Designing a minibinder against a bacterial cis-CaaD-like tautomerase domain

Let us begin with one arginine. It sat on a helix of our target, a bacterial protein with a cis-CaaD-like tautomerase domain, and in the starting model the binder met it with salt bridges, a hydrogen bond and nonpolar contact all at once.

Here is the target sequence: MPLWNIYHPQDAFSDADKQAIAERITALYTDLPKFYVGLVFHPVPKSSFFIGGERADDFVRISVDHIARQIHEDETRRRFLGAVGRLLAPYVADRGLRWEIHIDETPFGLWTIQDMRPPVPGTPQSEQWRADNRPSTPA

And here is the starting design, a 76-residue helical minibinder: SNLTEDQQETIRDHLATFLAVAEPPMSVEELFRRLYDFLIKFGLIEGVTYEEFREFMNQYEEEVEKHFKELEEENQ

Computed backbone of the complex, before any changes:
């Protein structure tokens, strides 16, 4: 389950921008149940955002956690981050915003949804959660 | 190829991305259709028909099939 936290200047993104960014990011994860993709926007007041000890009002900081599916090869990591850059360019680089992203990875065993262990990918239970687009109890 | 070099690199980057996050089972044809629809929807490539895209993707079919087979074995 990817979780994206986007910390941004308070006025950087309109409601329409946020909807569009959320749709782009969700679509990046082809074939995951859509409810697995969590995205939270964190508008930050000018007085609360610092880079290098100085106030930053033109910086977008993105923290991502990839749970249960990890990218092992550096070339794949570079291509993933490059694809993200192309996908988000209309909202960051093309607007002259500085931005930075990093990805943490969390083991499958440290993850629950509604106090349930999510099903292993490729199992019948995983297909049921995908089809329902919500957590389901075993039949 | 009717694709520009920038379009080809964009396709390569996003193919690698889709392969890194795809869940099995998925067919090669389904992956390529989803990738194309994604690239068009978000304006990452323009003026490219599915037929042109699909012909370009011929060179990646075996790699994608191998990837999905390996991913199924890893998850099982």
């Amino acid at each position: 389950m990817p979780l994206w936290n986007i910390y941004h200047p308070q006025d950087a993104f309109s409601d329409a921008d946020k909807q569009a960014i959320a749709e782009r990011i969700t679509a990046l994860y082809t074939d995951l149940p859509k409810f697995y993709v969590g995205l939270v926007f964190h508008p930050v007041p000018k007085s609360s955002f610092f880079i290098g000890g100085e106030r930053a009002d033109d910086f977008v900081r993105i923290s991502v956690d990839h749970i249960a599916r990890q990218i092992h090869e550096d070339e794949t990591r570079r291509r993933f981050l490059g694809a993200v850059g192309r996908l988000l360019a209309p909202y960051v680089a093309d607007r002259g915003l500085r931005w930075e992203i990093h990805i943490d990875e969390t083991p499958f065993g440290l993850w629950t949804i509604q106090d349930m262990r999510p099903p292993v990918p490729g199992t019948p239970q995983s297909e049921q959660w995908r089809a329902d687009n919500r957590p389901s109890t075993p039949a | 190829s009717n694709l520009t070099e920038d379009q080809q690199e964009t396709i390569r980057d996003h193919l690698a991305t889709f392969l890194a996050v795809a869940e099995p089972p998925m067919s090669v044809e389904e992956l390529f259709r989803r990738l194309y629809d994604f690239l068009i929807k978000f304006g990452l490539i323009e003026g490219v028909t599915y037929e042109e895209f699909r012909e370009f993707m011929n060179q990646y079919e075996e790699e994608v099939e191998k990837h999905f087979k390996e991913l199924e074995e890893e998850n099982q």

That arginine was R86. Together with the target's R79, it faced acidic residues on the binder's first helix. Nearby lay a hydrophobic patch of the target, including A27, L28, F80, A83 and L87, which the binder covered with its first and second helices. The loop between those helices reached toward the target's D31, P121 and R130.

All the structures and binding changes that follow were computed, and none was checked by experiment. Each variant made one edit to the best design so far, and that edit was carried forward only if the prediction improved.

1. T17A, in the binder's first helix, was expected to enhance affinity. The threonine had rested against the target's L28 and F80, whereas alanine touched only F80. Elsewhere, the binder's R34 gained a hydrogen bond to the backbone of target T30. My reading is that a branched, partly polar side chain fitted this hydrophobic spot poorly, and a methyl group let the helix settle. We kept the edit.

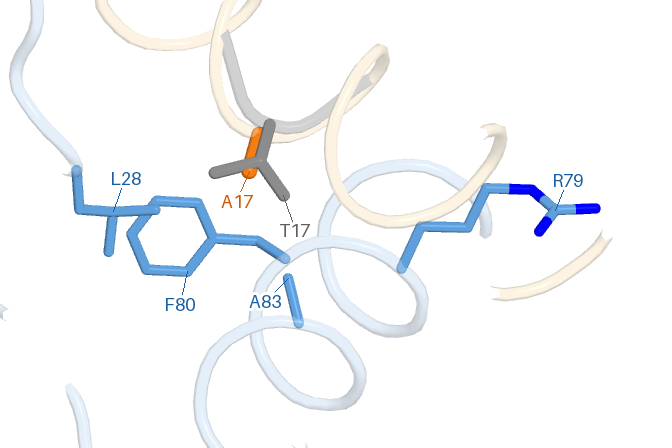
T17A is shown beside the target's L28, R79, F80 and A83, with the old side chain in gray, the new one in orange and target residues in blue. Throughout, dashed lines are the polar contacts of just the one model drawn; the discussion ignores those that don't recur across predictions.

2. L71Q, in the third helix, was predicted to be neutral. Leucine had only grazed the target's R69, and glutamine found no lasting partner. There was apparently little to lose this far out on the rim, and the leucine stayed.

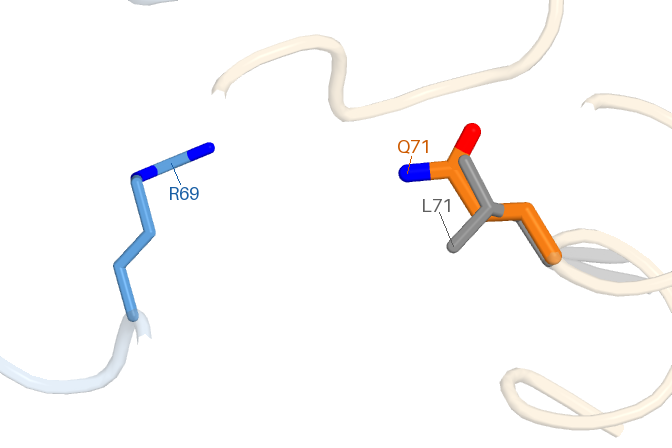
L71Q is shown with the target's R69.

3. With A17V, predicted binding was much weaker. Valine kept the contact with the target's F80 and also reached L28, which might sound like a gain. But along the same helix, the binder's R12 came away from target R79, and its H14 lost both its contact with R86 and a hydrogen bond to the backbone of A83. Valine is branched like threonine, and its bulk probably pushed the helix out of place. Alanine remained.

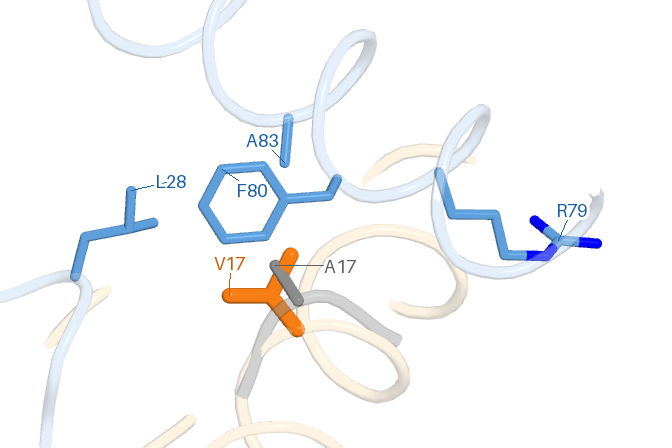
A17V appears among target residues L28, R79, F80 and A83.

4. F42A, in the second helix, was expected to reduce affinity sharply. The phenylalanine ring had lain against the target's R24, A27 and L87. With alanine, the binder could no longer be placed on the target with any confidence, so we cannot say which contacts survived. The ring was likely an anchor, and it stayed.

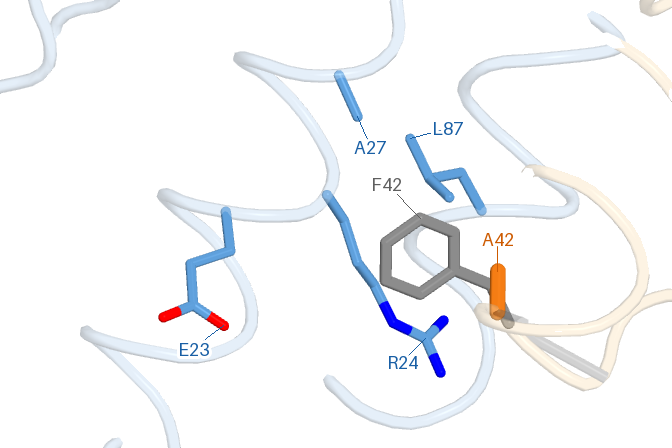
F42A is seen with the target's E23, R24, A27 and L87.

5. R12K, back in the first helix, left predicted binding about the same. Arginine had leaned on the target's R79, putting two positive charges close together, and lysine did likewise. The swap preserved both the contact and the possible repulsion, and it was not adopted.

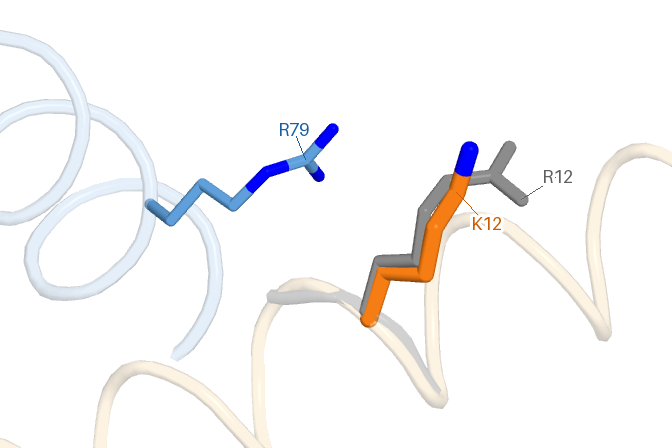
R12K is drawn next to target R79.

6. E9Q, about a turn earlier on that helix, was predicted to be deleterious. Glutamate had formed a salt bridge with the target's R79, while glutamine merely brushed R79 and R86. These two side chains have nearly the same shape, so the negative charge was probably what mattered. We retained the glutamate.

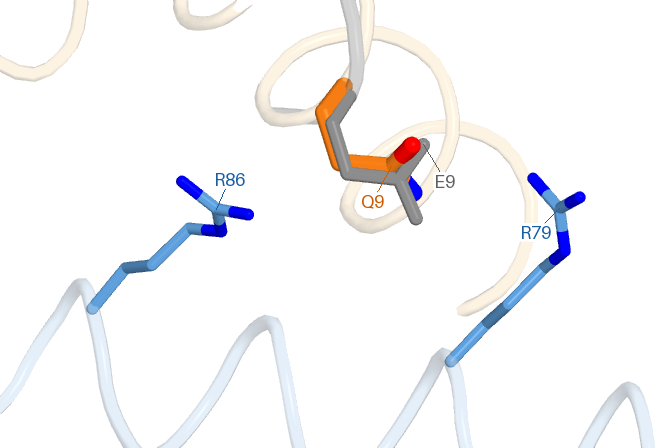
E9Q is shown with the target arginines R79 and R86.

7. For T10V, next door, the prediction was essentially unchanged. Threonine had both touched the target's R86 and hydrogen-bonded to it, and valine kept only the nonpolar contact. This suggests that the hydrogen bond added little, perhaps because water could satisfy the same groups. Threonine stayed.

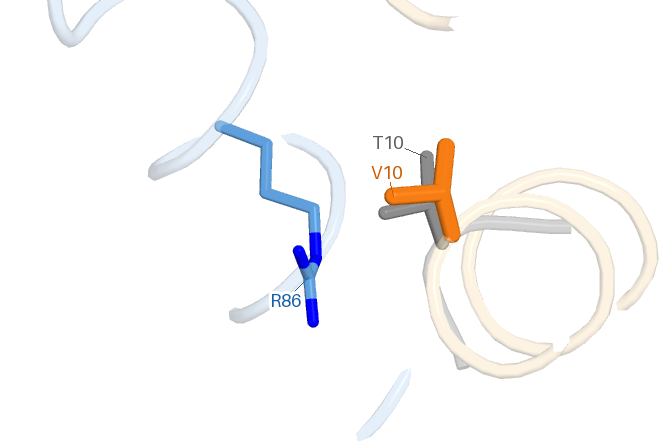
T10V is pictured against target R86.

8. F18K, also in the first helix, was predicted to be neutral. The ring had sat against the target's L28 and T30, whereas lysine hydrogen-bonded to the backbone of A27 and L28. Meanwhile, the binder's H14 lost contact with target R86, and its R34 lost the hydrogen bond to the backbone of T30. The new polar contacts may have offset these losses. The edit was set aside.

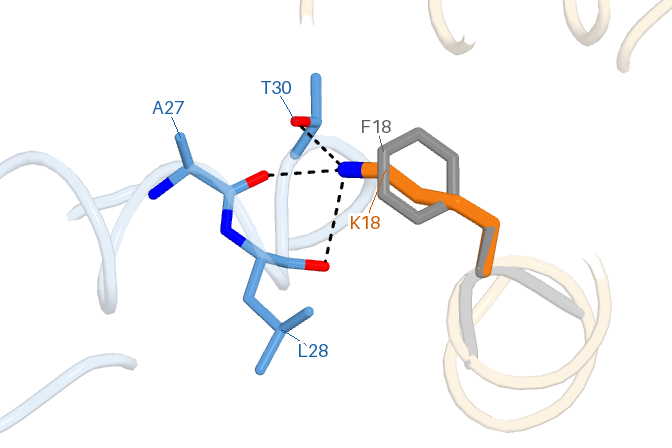
F18K appears with the target's A27, L28 and T30.

9. H14F, in the middle of the first helix, gave stronger predicted binding. Histidine had touched the target's A83 and R86 and hydrogen-bonded to the backbone of A83. Phenylalanine gave up that bond, kept both neighbors, and extended to L28 and L87. Covering those leucines with a larger, nonpolar ring was apparently worth more than the hydrogen bond. The best design so far now carried T17A and H14F.

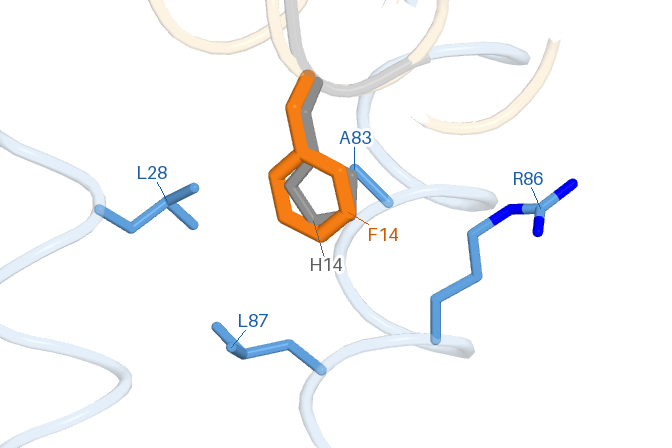
H14F is shown among the target's L28, A83, R86 and L87.

10. A17G was expected to reduce affinity substantially. Alanine's methyl group had rested on the target's F80, but glycine scarcely reached F80 or A83. The binder's V21 gained a backbone hydrogen bond to target R69, and its R34 gained contact with T30. However, the salt bridges from binder D6 to target R86 and from binder E9 to target R79 disappeared, as did the contact of binder D13 with target A83. Glycine probably left a gap and made the helix less stable. We kept alanine.

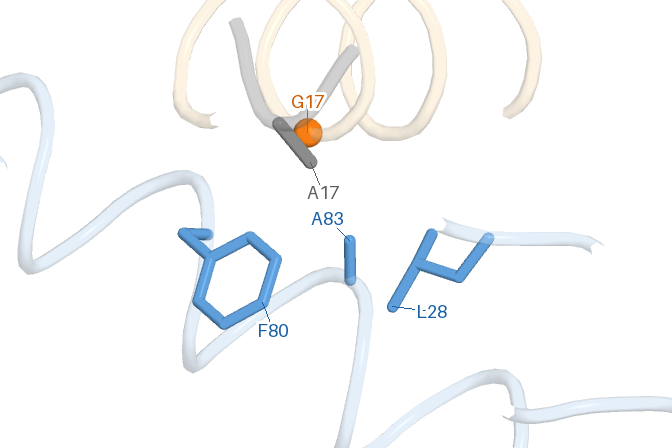
A17G is drawn with target residues L28, F80 and A83.

11. R12L made little difference to predicted affinity. Leucine kept the contact with the target's R79 while removing the positive charge beside it. You might have expected that to help, but the repulsion seems to have been minor, since arginine, lysine and leucine all fared alike. The arginine remained.

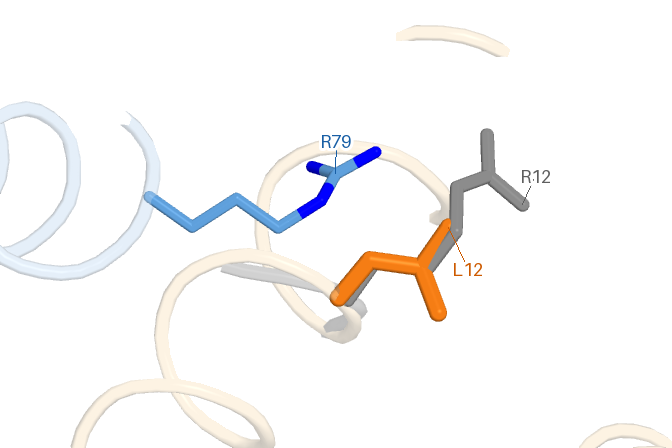
R12L is seen beside the target's R79.

12. N75F, near the end of the third helix, was predicted to be neutral. Asparagine had only skimmed the target's P121, and phenylalanine settled onto both V120 and P121. The binder's R34 also gained contact with target T30, while the binder's E23 lost a salt bridge to target R69. These changes may have canceled, or contact at this edge may be worth little. We did not keep it.

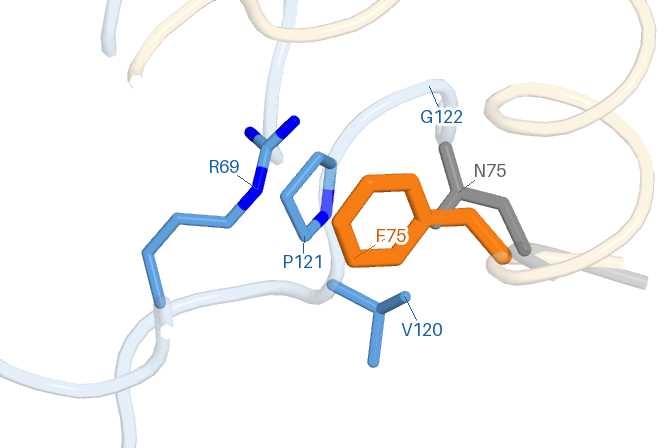
N75F is shown with the target's R69, V120, P121 and G122.

13. A17L led to far weaker predicted binding. Where alanine had touched only the target's F80, leucine touched L28 and A83 as well, but the binder's F14 and F18 both lost contact with L28. It seems to have crowded out its own neighbors. Alanine had now outperformed threonine, valine, glycine and leucine, which points to a space suited to a single methyl group, and it stayed.

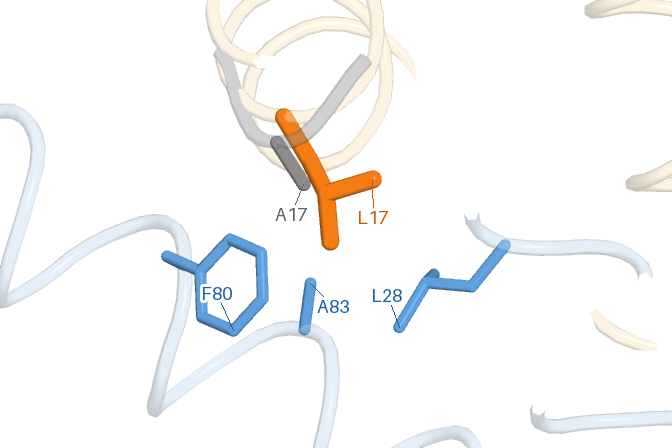
A17L appears against the target's L28, F80 and A83.

14. P24L, in the loop after the first helix, was predicted to be beneficial. Proline had made no persistent contact. Leucine lay against the target's P121 and R130 and formed a backbone hydrogen bond with D31. The binder's V21 gained contact with target F80 and its R34 with T30, although salt bridges were lost from binder E23 to target R69 and from binder R34 to target D31. Replacing proline frees a backbone NH and relaxes a loop, so the gain may have come from the backbone as well as the side chain. This edit joined the best design so far.

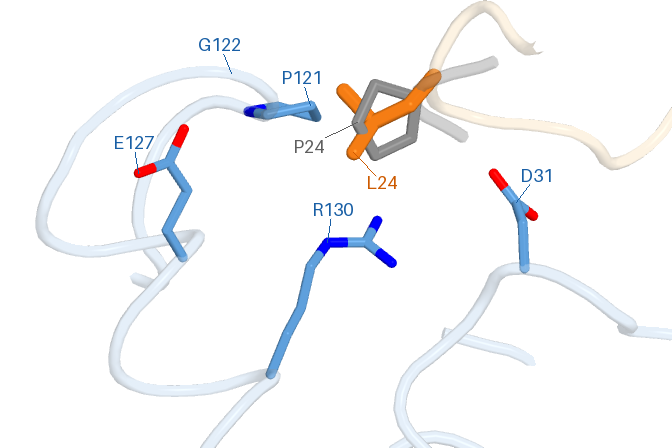
P24L is pictured with the target's D31, P121, G122, E127 and R130.

15. F14M was expected to reduce affinity. Phenylalanine had spanned the target's L28, A83, R86 and L87, and methionine held on to A83 alone. Being hydrophobic was evidently not enough. Taken with the histidine result, this suggests a need for a broad, nonpolar ring, and we retained the phenylalanine.

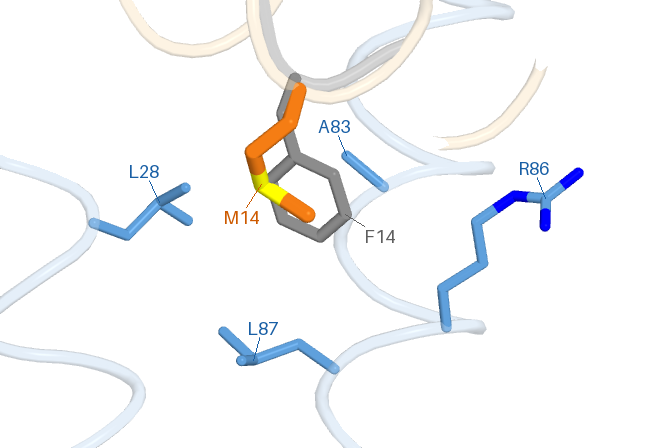
F14M is drawn among target residues L28, A83, R86 and L87.

16. After E74S, in the third helix, predicted binding was much as before. Glutamate had made a salt bridge with the target's R69, and serine made no regular contact. Unlike the bridge from binder E9, this one appeared dispensable, possibly because it lay at the rim. The edit was not carried forward.

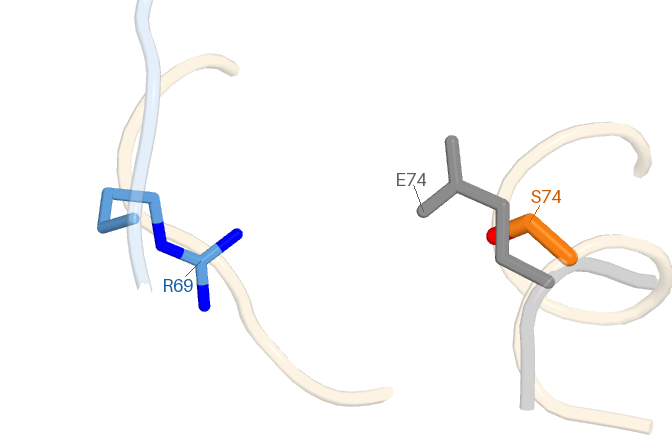
E74S is shown near target R69.

17. E74R was also predicted to be neutral. The salt bridge to the target's R69 again vanished, and the new arginine did not engage the target in any stable way. That even a reversed charge was tolerated suggests the side chain could turn toward solvent. Glutamate stayed.

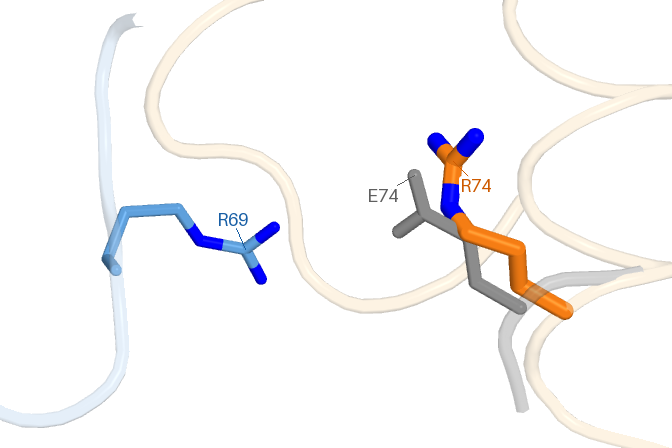
E74R is seen with the target's R69.

18. N75Y was not expected to change affinity appreciably. Tyrosine rested on the target's P121, which asparagine had only just reached. As with phenylalanine, an added ring brought contact without a predicted benefit, perhaps because the end of a helix is too mobile to hold it firmly. Asparagine remained.

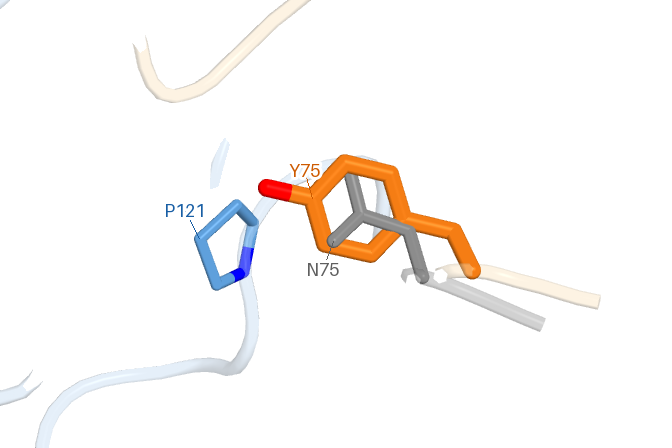
N75Y appears beside target P121.

The best design overall was therefore the one from variant 14, carrying H14F, T17A and P24L. Its predicted binding was much stronger than that of the starting design, and its interface was modelled with confidence.

Here is its sequence: SNLTEDQQETIRDFLAAFLAVAELPMSVEELFRRLYDFLIKFGLIEGVTYEEFREFMNQYEEEVEKHFKELEEENQ

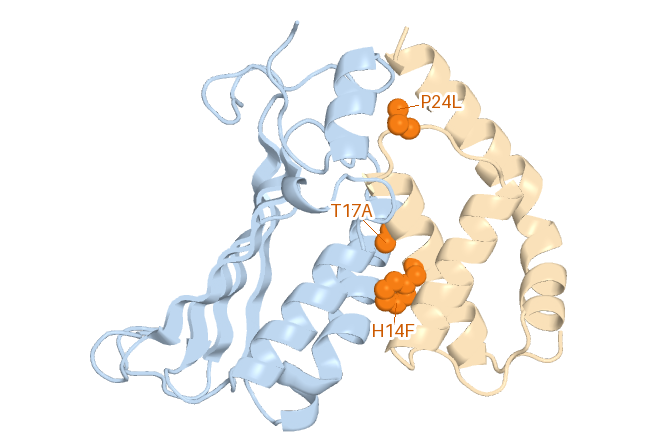
The whole final complex is shown with the target in pale blue, the binder in pale orange and the side chains that differ from the start as orange spheres.

So what did this target want from a binder? The predictions favored a closely fitted hydrophobic center. That meant phenylalanine at binder position 14, across the target's L28, A83, R86 and L87, another at position 42, over R24 and A27, and alanine at position 17, against F80. Around this center, they favored a negative charge at position 9, facing target R79, and leucine in place of proline at position 24, against target P121 and R130. The binder's D6 and D13 also paired with the target's arginines, and its F38 and L44 covered hydrophobic surface, but these were never edited, so their contributions remained untested.

The predictions argued against glycine or anything bulkier than alanine at position 17, against trimming the ring at 42, against histidine or methionine at 14, and against neutralizing the charge at 9. They were indifferent to the edits tried at binder positions 10, 12, 18, 71, 74 and 75. On this surface, they favored side chains that fitted the center and left their neighbors' contacts intact over those that simply touched more of the target.